Editing a nanobody against a ChsH2 OB-fold protein

The starting design was a 116-residue nanobody that sat with its CDR2 and CDR3 loops against the target, a ChsH2 C-terminal OB-fold domain-containing protein from Pseudomonadota. All structures and binding effects here were computed, not measured.

The target: MSQGPEAQFHEYLQEGRFMIQRSKTDGRYVFYPRMVNPHTNEDDLEWVEASGEAIVYATTTTSRRPEQGGNYNVALVDLAEGPRMMARVVDVDPDDVAIGMKLKARIGDINGKPVVLFAPKEGA

The starting nanobody: QLQLVESGGGLVQAGGSMRLSCAASGTDSNDVMGWHRQAPGKQRELVAKIFLSFTSYDDSVKGRFTISRDNTKNTVYLQMNSLKVEDTAVYYCAARRSLYTGTEYWGQGTQVTVSS

Here is the predicted structure of the unmutated complex.
Amino acid sequence: MSQGPEAQFHEYLQEGRFMIQRSKTDGRYVFYPRMVNPHTNEDDLEWVEASGEAIVYATTTTSRRPEQGGNYNVALVDLAEGPRMMARVVDVDPDDVAIGMKLKARIGDINGKPVVLFAPKEGA
Amino acid sequence: QLQLVESGGGLVQAGGSMRLSCAASGTDSNDVMGWHRQAPGKQRELVAKIFLSFTSYDDSVKGRFTISRDNTKNTVYLQMNSLKVEDTAVYYCAARRSLYTGTEYWGQGTQVTVSS
């Protein structure tokens, strides 16, 4: 059984693994998962574990009724490896998420679906 | 320190059932937990894994074995039904952190022997 790169990414998440792709040719990282490297036009991508480190590039608060869980964050985050991805920042007031905030990834379960979430990184 | 202690193994007739338990200390709800087994003369193989609400099974045990987790007791279970002689092995509990492919932690193992 073979599966496409998006399905493989989600299967990794179900196993507790946040995997991203890297070019065997030039070492550049790629996200969102794909068959062909957009930089080289080759099928030279390999799966590697992401560090889980990221920084907030852009942020917004999405309004939601309190009985449905209240407001939540949606952000664009820059992974330490280079790629930018859309993600929810958690464990912090959505309105307190700021550009430049340092983040650490974890995997959560939202409505039975594995999702990469980011939380403020514990630091000095 | 992370510690895993298996129990519940023993001798069982083919077609029978047995439940293994793994008492885990030092783990949290975000750890990936699993059961592996090693039959005599064979390599250790994955039997089942559980992470959050997600489970997976080796094809040889699907429909017969069920992994489950009680986070309030820090315990992982393997319910084994319709046992076959081929299921005879030492069963090991394993744990690792999610996101990290570092060290996997292992228990000492519990023997399961299925007689015909």

We number sequentially along each chain, with no antibody scheme. In CDR2, Phe51 and Leu52 lay against the target's Ile107, Ser53 hydrogen-bonded to its Asp109, and Phe54 covered a patch including its Gln14 and Pro114. In CDR3, Arg96 hydrogen-bonded to the backbone of target Glu15, Ser98 and Leu99 met target Gly16, and Thr101 leaned on target Glu49. Each design was built from, and compared with, the best so far, which we call the baseline.

1. F51L and F54V replaced two rings in CDR2. Phe51 had touched target Glu15, Gly16 and Ile107, and Phe54 had covered target Gln14, Asp109, Gly112, Lys113 and Pro114. Following these edits, the complex showed greatly impaired predicted binding. No reliable pose emerged. Lost aromatic surface was a plausible cause, though we cannot say which ring mattered more.

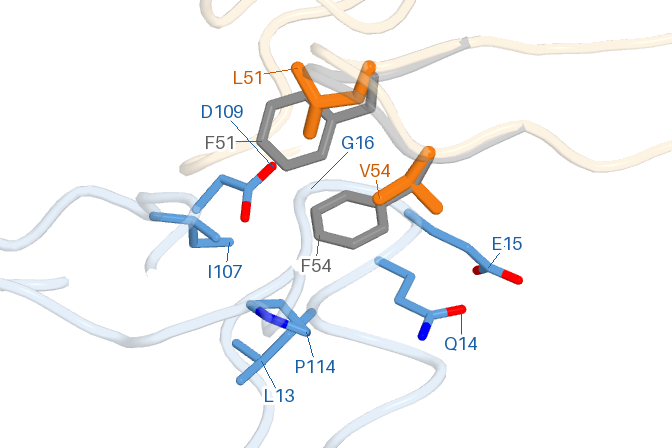
F51L and F54V laid onto the earlier pose, with old side chains gray, new ones orange and target residues blue, including Gln14, Ile107 and Pro114. In every panel, a dashed line is a polar contact in that particular model; the text follows the consensus of the predictions, so the two can differ.

2. N30F and T101N changed an asparagine that grazed target Ile107 and a threonine that rested on target Glu49. Modelled binding under these edits was severely impaired. The nanobody could not be placed with confidence, so there were no contacts to explain the loss.

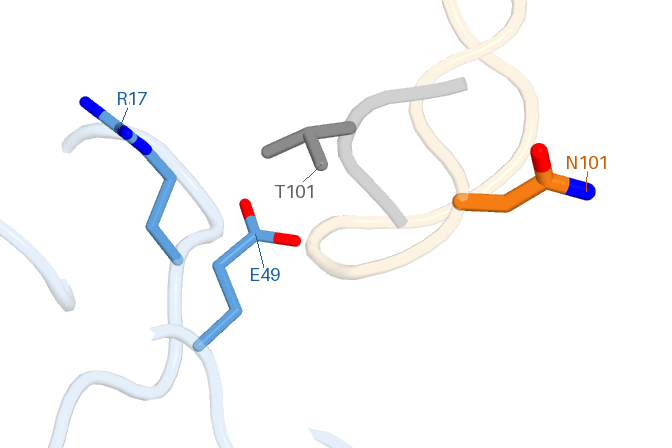
T101N laid onto the earlier pose, near target Arg17 and Glu49.

3. V32P and L99F came next. Val32 had brushed target Glu15 and Gly16, while Leu99 had shared a backbone hydrogen bond with target Gly16 and touched Phe18, Arg106 and Ile107. The predicted outcome was a loss of affinity. Pro32 met target Glu15, and Phe99 lay against target Phe18, Gly52, Ala105 and Arg106, its backbone bonding to Glu49. The binder's Arg96 left the target's Glu15 backbone for a salt bridge with Glu49, suggesting that CDR3 had shifted into a less favorable seat.

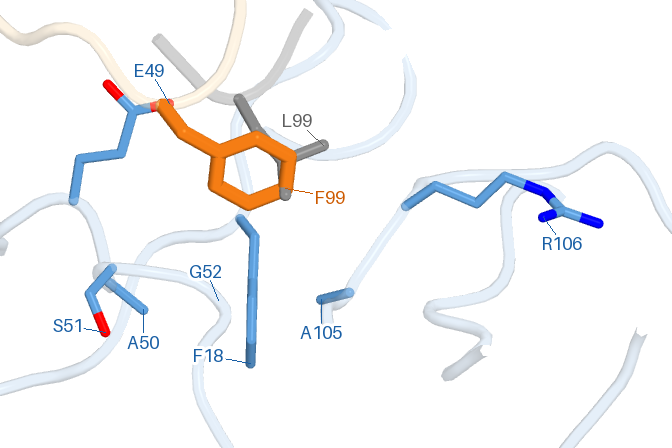
L99F among target residues including Phe18, Glu49, Ala105 and Arg106.

4. K49R and Y100W altered two light contacts, the binder's Lys49 with target Glu15 and its Tyr100 with target Glu49 and Lys104. Against the baseline, the pair was predicted to make a better binder, and both edits were carried forward. Arg49 settled against target Glu15 and hydrogen-bonded to the backbone of Gln14, while Trp100 only skimmed the surface. Arginine's longer reach and extra hydrogen-bond donors were a likely reason, although this design did not separate the edits.

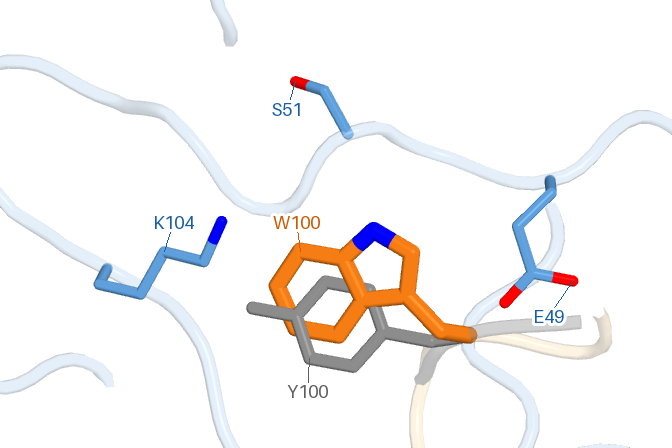
Y100W beside target Glu49, Ser51 and Lys104.

5. S98T and W100E changed the serine lying on target Gly16 and the tryptophan skimming target Glu49, Ser51 and Lys104. Following these edits, the complex showed improved predicted binding, and this became the baseline. Thr98 stayed on Gly16, Glu100 made no lasting contact, and the binder's Leu99 lost its backbone bond to Gly16. Those contacts did not explain the gain. Threonine's branch may have steadied the loop, or glutamate may have suited an exposed position better than a large ring.

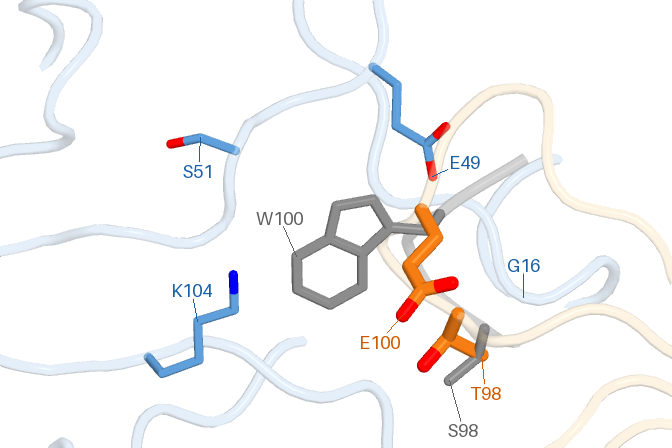
S98T and W100E with target Gly16, Glu49, Ser51 and Lys104.

6. V32K and S53H replaced a valine at the fringe of target Glu15 and Gly16 and the serine bonded to target Asp109. Computed binding under these edits was much weaker, and no trustworthy pose was found. Histidine may have been too bulky for serine's place, or lysine may have fitted poorly at the base of CDR1.

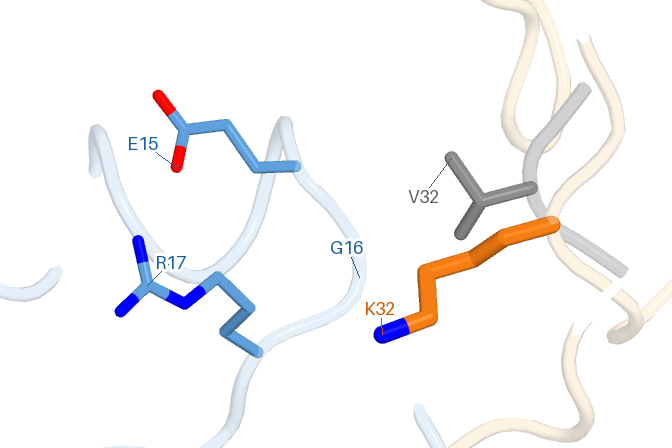
V32K near target Glu15, Gly16 and Arg17.

7. F54Y added a hydroxyl to the ring covering the target's Gln14 and Pro114 patch, and L99V shortened a leucine that by now rested on target Phe18 and Ala105. For this pair, the prediction was lower affinity. Val99 touched target Ala105, Arg106 and Ile107. Tyr54 kept only Gln14 and Pro114, and the binder's Ser53 lost its bond to target Asp109. The hydroxyl may have displaced CDR2, though the lost contact with Phe18 could also have contributed.

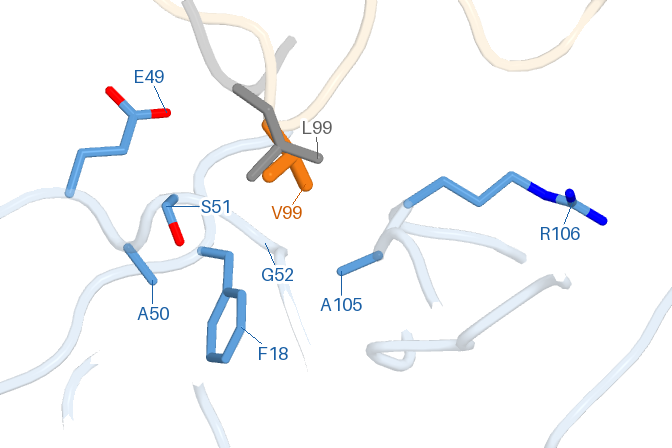
L99V with target residues including Phe18, Ala105 and Arg106.

8. F54S and T101V removed the ring from that same patch and changed a threonine now only grazing target Glu49. Against the baseline, they were predicted to leave a far poorer binder. Ser54 scarcely reached target Gln14 and Pro114. Val101 settled on Glu49, and the binder's Ser53 gained a bond to the backbone of target Gly112, but these gains apparently could not replace a broad hydrophobic face.

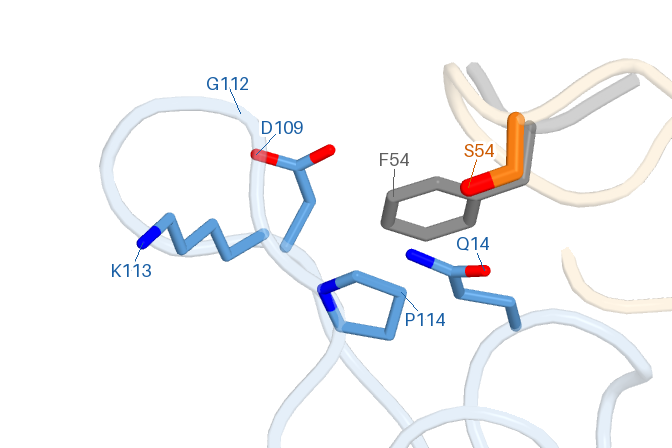
F54S facing target Gln14, Asp109, Gly112, Lys113 and Pro114.

9. F54Y returned with L99Q, changing the ring beside target Pro114 and the leucine on target Phe18 and Ala105. Following these edits, the modelled complex showed impaired binding. Gln99 touched only target Arg106, Tyr54 again had a narrowed footprint, and Ser53 again let go of target Asp109. A polar amide was probably a poor substitute on leucine's nonpolar site, but the tyrosine could equally have caused the loss.

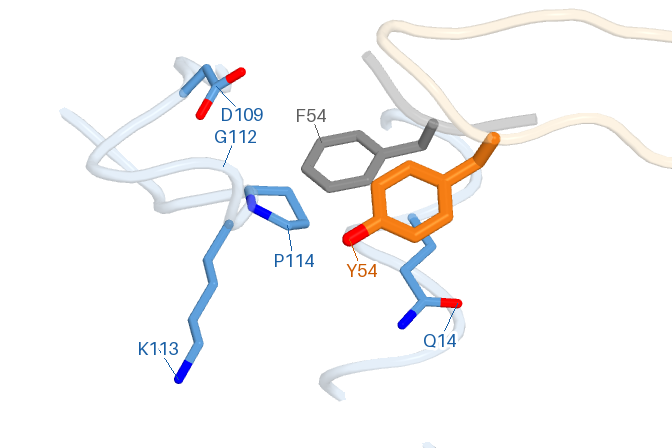
F54Y with target Gln14, Asp109, Gly112, Lys113 and Pro114.

10. L52F enlarged a leucine lying along target Gly108 and Asp109, while T98S restored serine at the contact with target Gly16. Binding under these edits was predicted to weaken. Both residues kept their partners, and the binder's Leu99 even regained its backbone bond to Gly16 and its contacts with target Arg106 and Ile107. The contacts gave no explanation, a reminder that a busier interface need not be a better one.

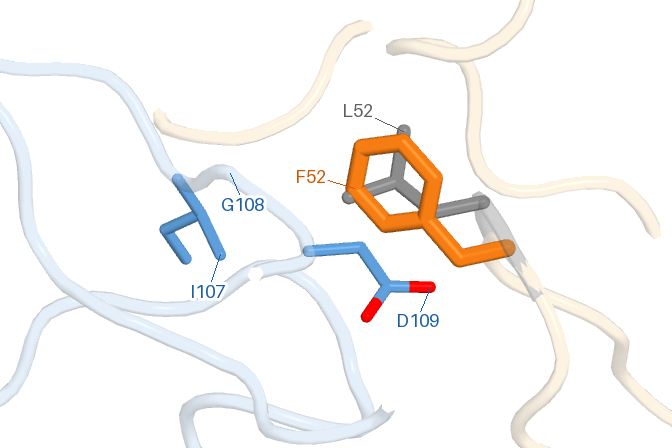
L52F alongside target Ile107, Gly108 and Asp109.

11. N30Y and R49K changed an asparagine just reaching target Arg106 and Ile107 and the arginine resting on target Glu15. The predicted outcome was a drop in affinity. Tyr30 came to lie against Arg106, but Lys49 made only glancing contact with Glu15. That fitted the idea that arginine's reach was useful, without clearing the tyrosine.

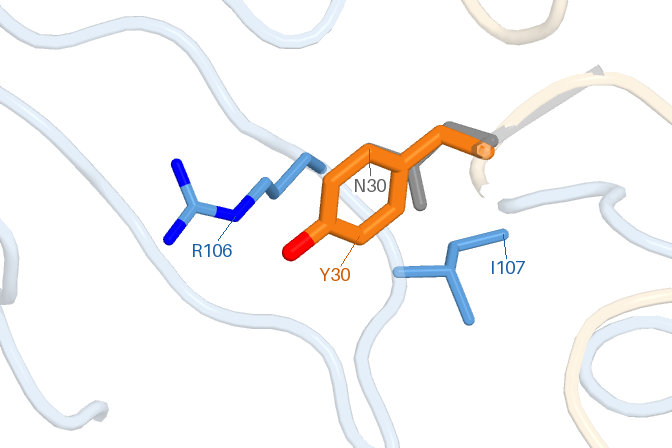
N30Y beside target Arg106 and Ile107.

12. F54Y and L99W enlarged both the ring on the target's Gln14 and Pro114 patch and the leucine on its Phe18 and Ala105. Relative to the baseline, this was expected to be a poorer binder. Trp99 leaned on target Arg106 instead, perhaps too large for leucine's site. Tyr54 once more kept only Gln14 and Pro114, and the bond from Ser53 to target Asp109 disappeared.

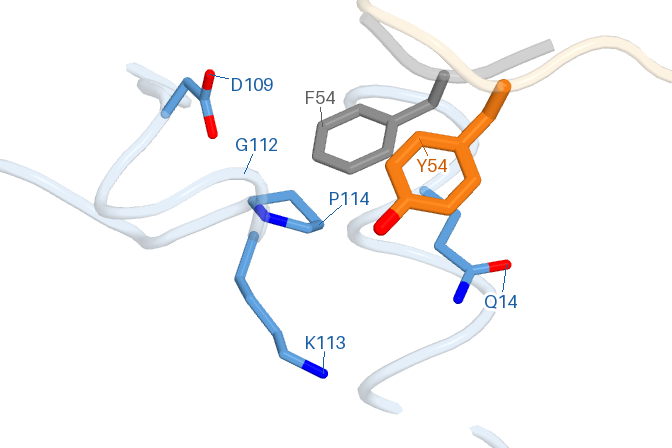
F54Y among target residues including Gln14, Asp109 and Pro114.

13. R49K and E100G replaced the arginine on target Glu15 and a glutamate with no steady partner. Following these edits, the complex showed weaker computed binding. Lys49 hardly reached Glu15, Gly100 stayed free of the target, and the binder's Leu99 picked up target Arg106. The loosened contact at position 49 was a likely cost, and glycine may also have made CDR3 more flexible.

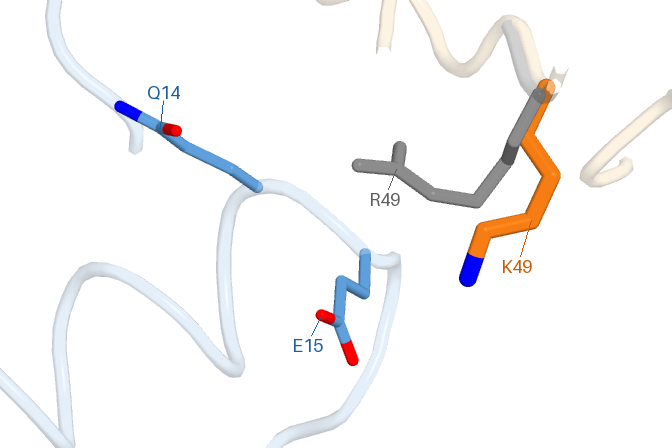
R49K next to target Gln14 and Glu15.

14. R49K and E100Y changed the same arginine on target Glu15 and the same unengaged glutamate. Predicted binding under this pair was greatly impaired. The contact changes matched those of the previous design, and Tyr100 found no stable partner. Because the two designs differed only at position 100, the larger loss pointed to tyrosine there. That position seemed to matter indirectly, perhaps through loop shape or solvent exposure.

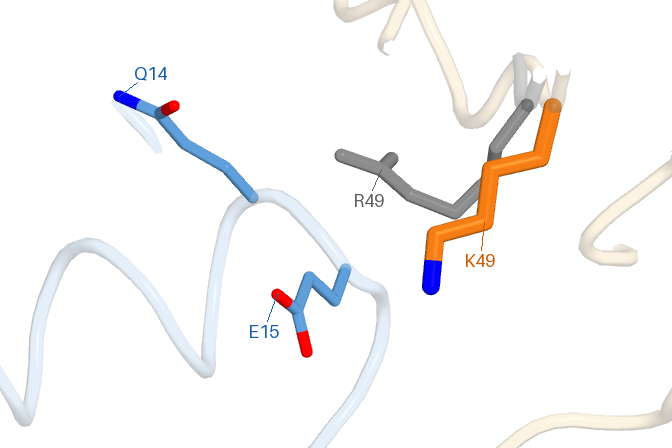
R49K with target Gln14 and Glu15.

15. V32K and F54L changed the valine brushing target Glu15 and Gly16 and the ring spanning target Gln14, Asp109 and Pro114. The predicted outcome was a large loss of affinity, with no dependable pose. Both designs containing V32K had now ended this way, which cast suspicion on the lysine, but each had also altered a CDR2 contact.

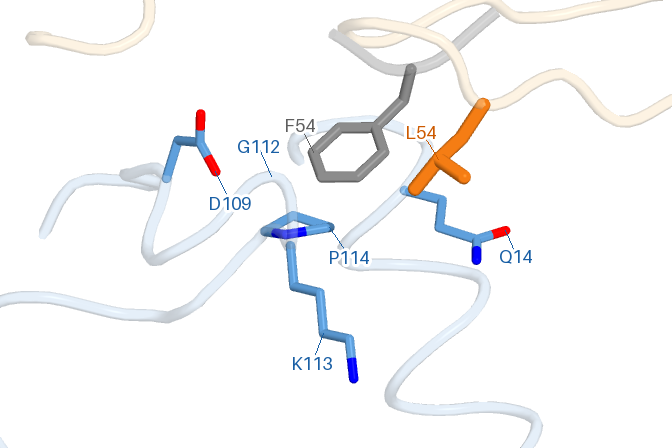
F54L near target residues including Gln14, Asp109 and Pro114.

16. F54Y and T101Y put tyrosines in place of the phenylalanine on the target's Gln14 and Pro114 patch and the threonine grazing its Glu49. Against the baseline, they were predicted to give a much poorer binder. Tyr54 kept Gln14 and Pro114 and hydrogen-bonded to target Asp109, but the binder's Ser53 lost its own bond there. Tyr101 still only grazed Glu49. The design seemed to have traded one hydrogen bond for another while adding bulk that found little use.

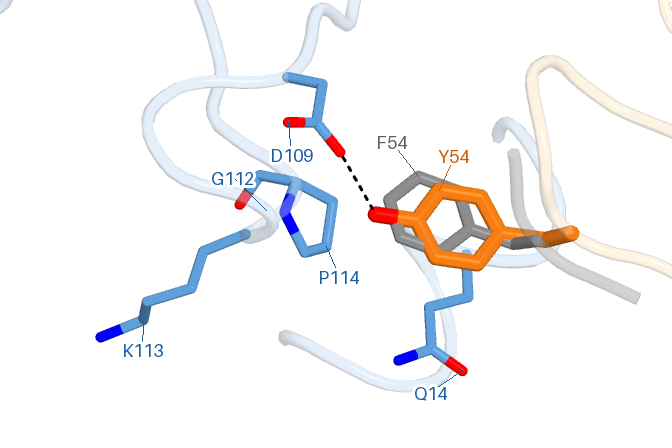
F54Y beside target Gln14, Asp109, Gly112, Lys113 and Pro114.

17. L52R and R96K replaced the leucine along target Gly108 and Asp109 and the arginine bonded to the backbone of target Glu15 and Gly16. Following these edits, the complex showed sharply impaired predicted binding. Arg52 bonded to the backbone of target Ile107 and Gly108, and Lys96 formed a salt bridge with target Glu49. Meanwhile, the binder's Arg49 lost its hold on Glu15, and its Ser53 and Phe54 lost Asp109. Lysine probably could not reproduce the way arginine's forked end held the backbone, though either edit might have unseated the interface.

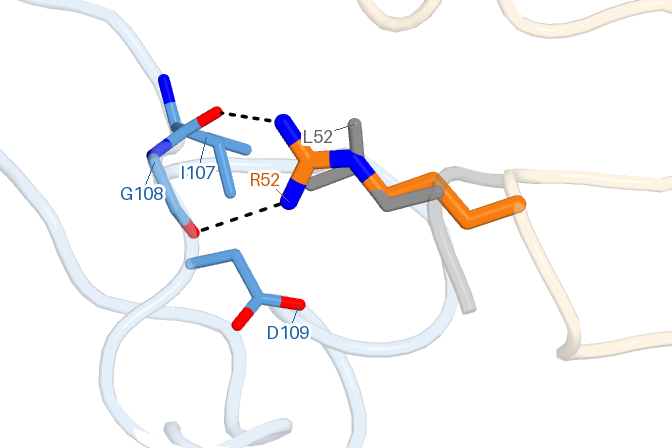
L52R alongside target Ile107, Gly108 and Asp109.

18. F54V and E100A shrank the ring covering target Gln14, Asp109 and Gly112 through Pro114, along with the glutamate that lacked a partner. Modelled binding under these edits was impaired. Val54 retained only Gln14 and Pro114, Ala100 made no steady contact, and the binder's Leu52 gained target Ile107. Valine was suitably nonpolar but probably too small to cover the patch.

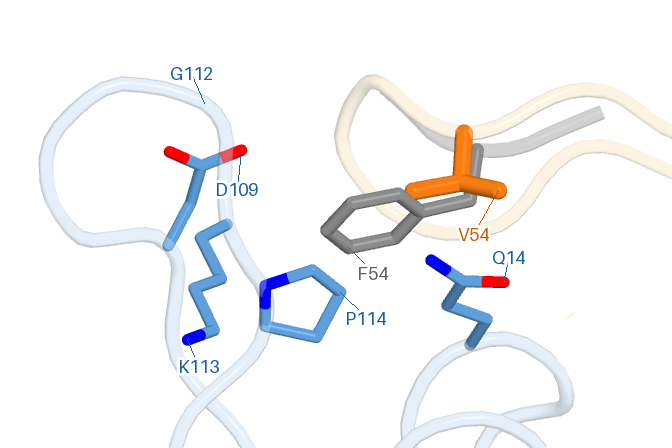
F54V facing target residues including Gln14, Asp109 and Pro114.

19. S53N and R96Y changed the serine bonded to target Asp109 and the arginine bonded to the backbone of target Glu15 and Gly16. The predicted outcome was a steep loss of affinity. No convincing pose was obtained, plausibly because polar anchors in both loops were disturbed at once.

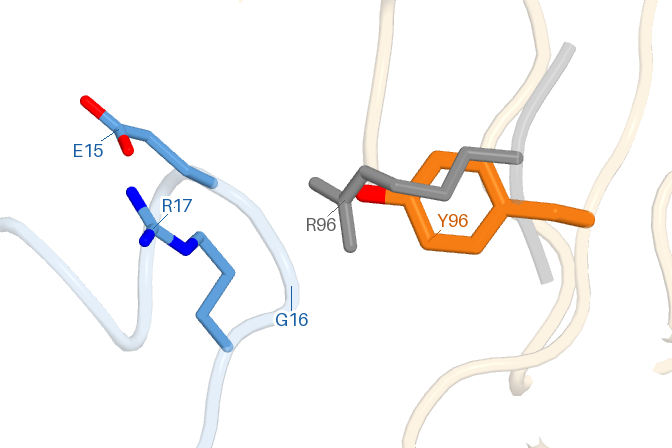
R96Y near target Glu15, Gly16 and Arg17.

The best design overall was the fifth, which differed from the start by K49R, S98T and Y100E. It was predicted to bind far better than the starting nanobody, and its interface was modelled with moderate confidence.

Its sequence: QLQLVESGGGLVQAGGSMRLSCAASGTDSNDVMGWHRQAPGKQRELVARIFLSFTSYDDSVKGRFTISRDNTKNTVYLQMNSLKVEDTAVYYCAARRTLETGTEYWGQGTQVTVSS

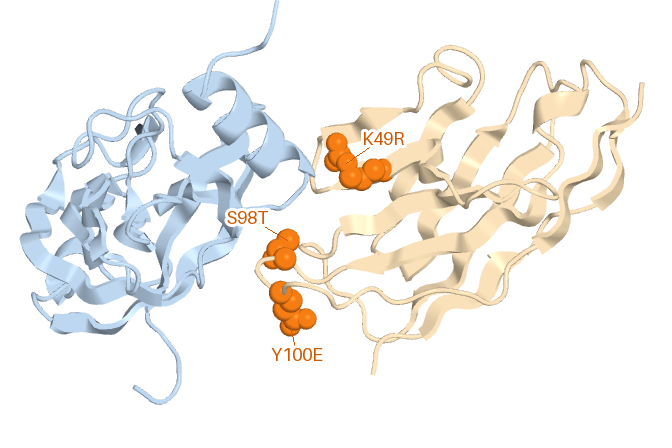
The whole final complex, with the target pale blue, the binder pale orange and the side chains changed by K49R, S98T and Y100E as orange spheres.

So what did this target want? Since edits came in pairs, our reading of single positions remains an inference. In CDR2, the predictions favored phenylalanine at 54, a plain aromatic ring covering target Gln14, Asp109 and Gly112 through Pro114. Beside it, they favored a small hydrogen-bond donor, Ser53, for target Asp109, with hydrophobic Phe51 and Leu52 along target Ile107 and Gly108.

Around target Glu15 and Gly16, the predictions favored arginine at binder positions 49 and 96, the first for its reach and the second for its bonds to the backbone. The rest of CDR3 did best with threonine at 98, a medium-sized nonpolar leucine at 99 for target Phe18 and Ala105, and glutamate rather than a ring at 100, away from steady contact.

The predictions argued against shrinking the binder's Phe54 or giving it a hydroxyl, exchanging either arginine for lysine, and enlarging positions 52, 53 or 99. No design that changed binder positions 30, 32 or 101 came out ahead. Above all, they favored keeping the existing anchors seated over gaining a new hydrogen bond or salt bridge at their expense.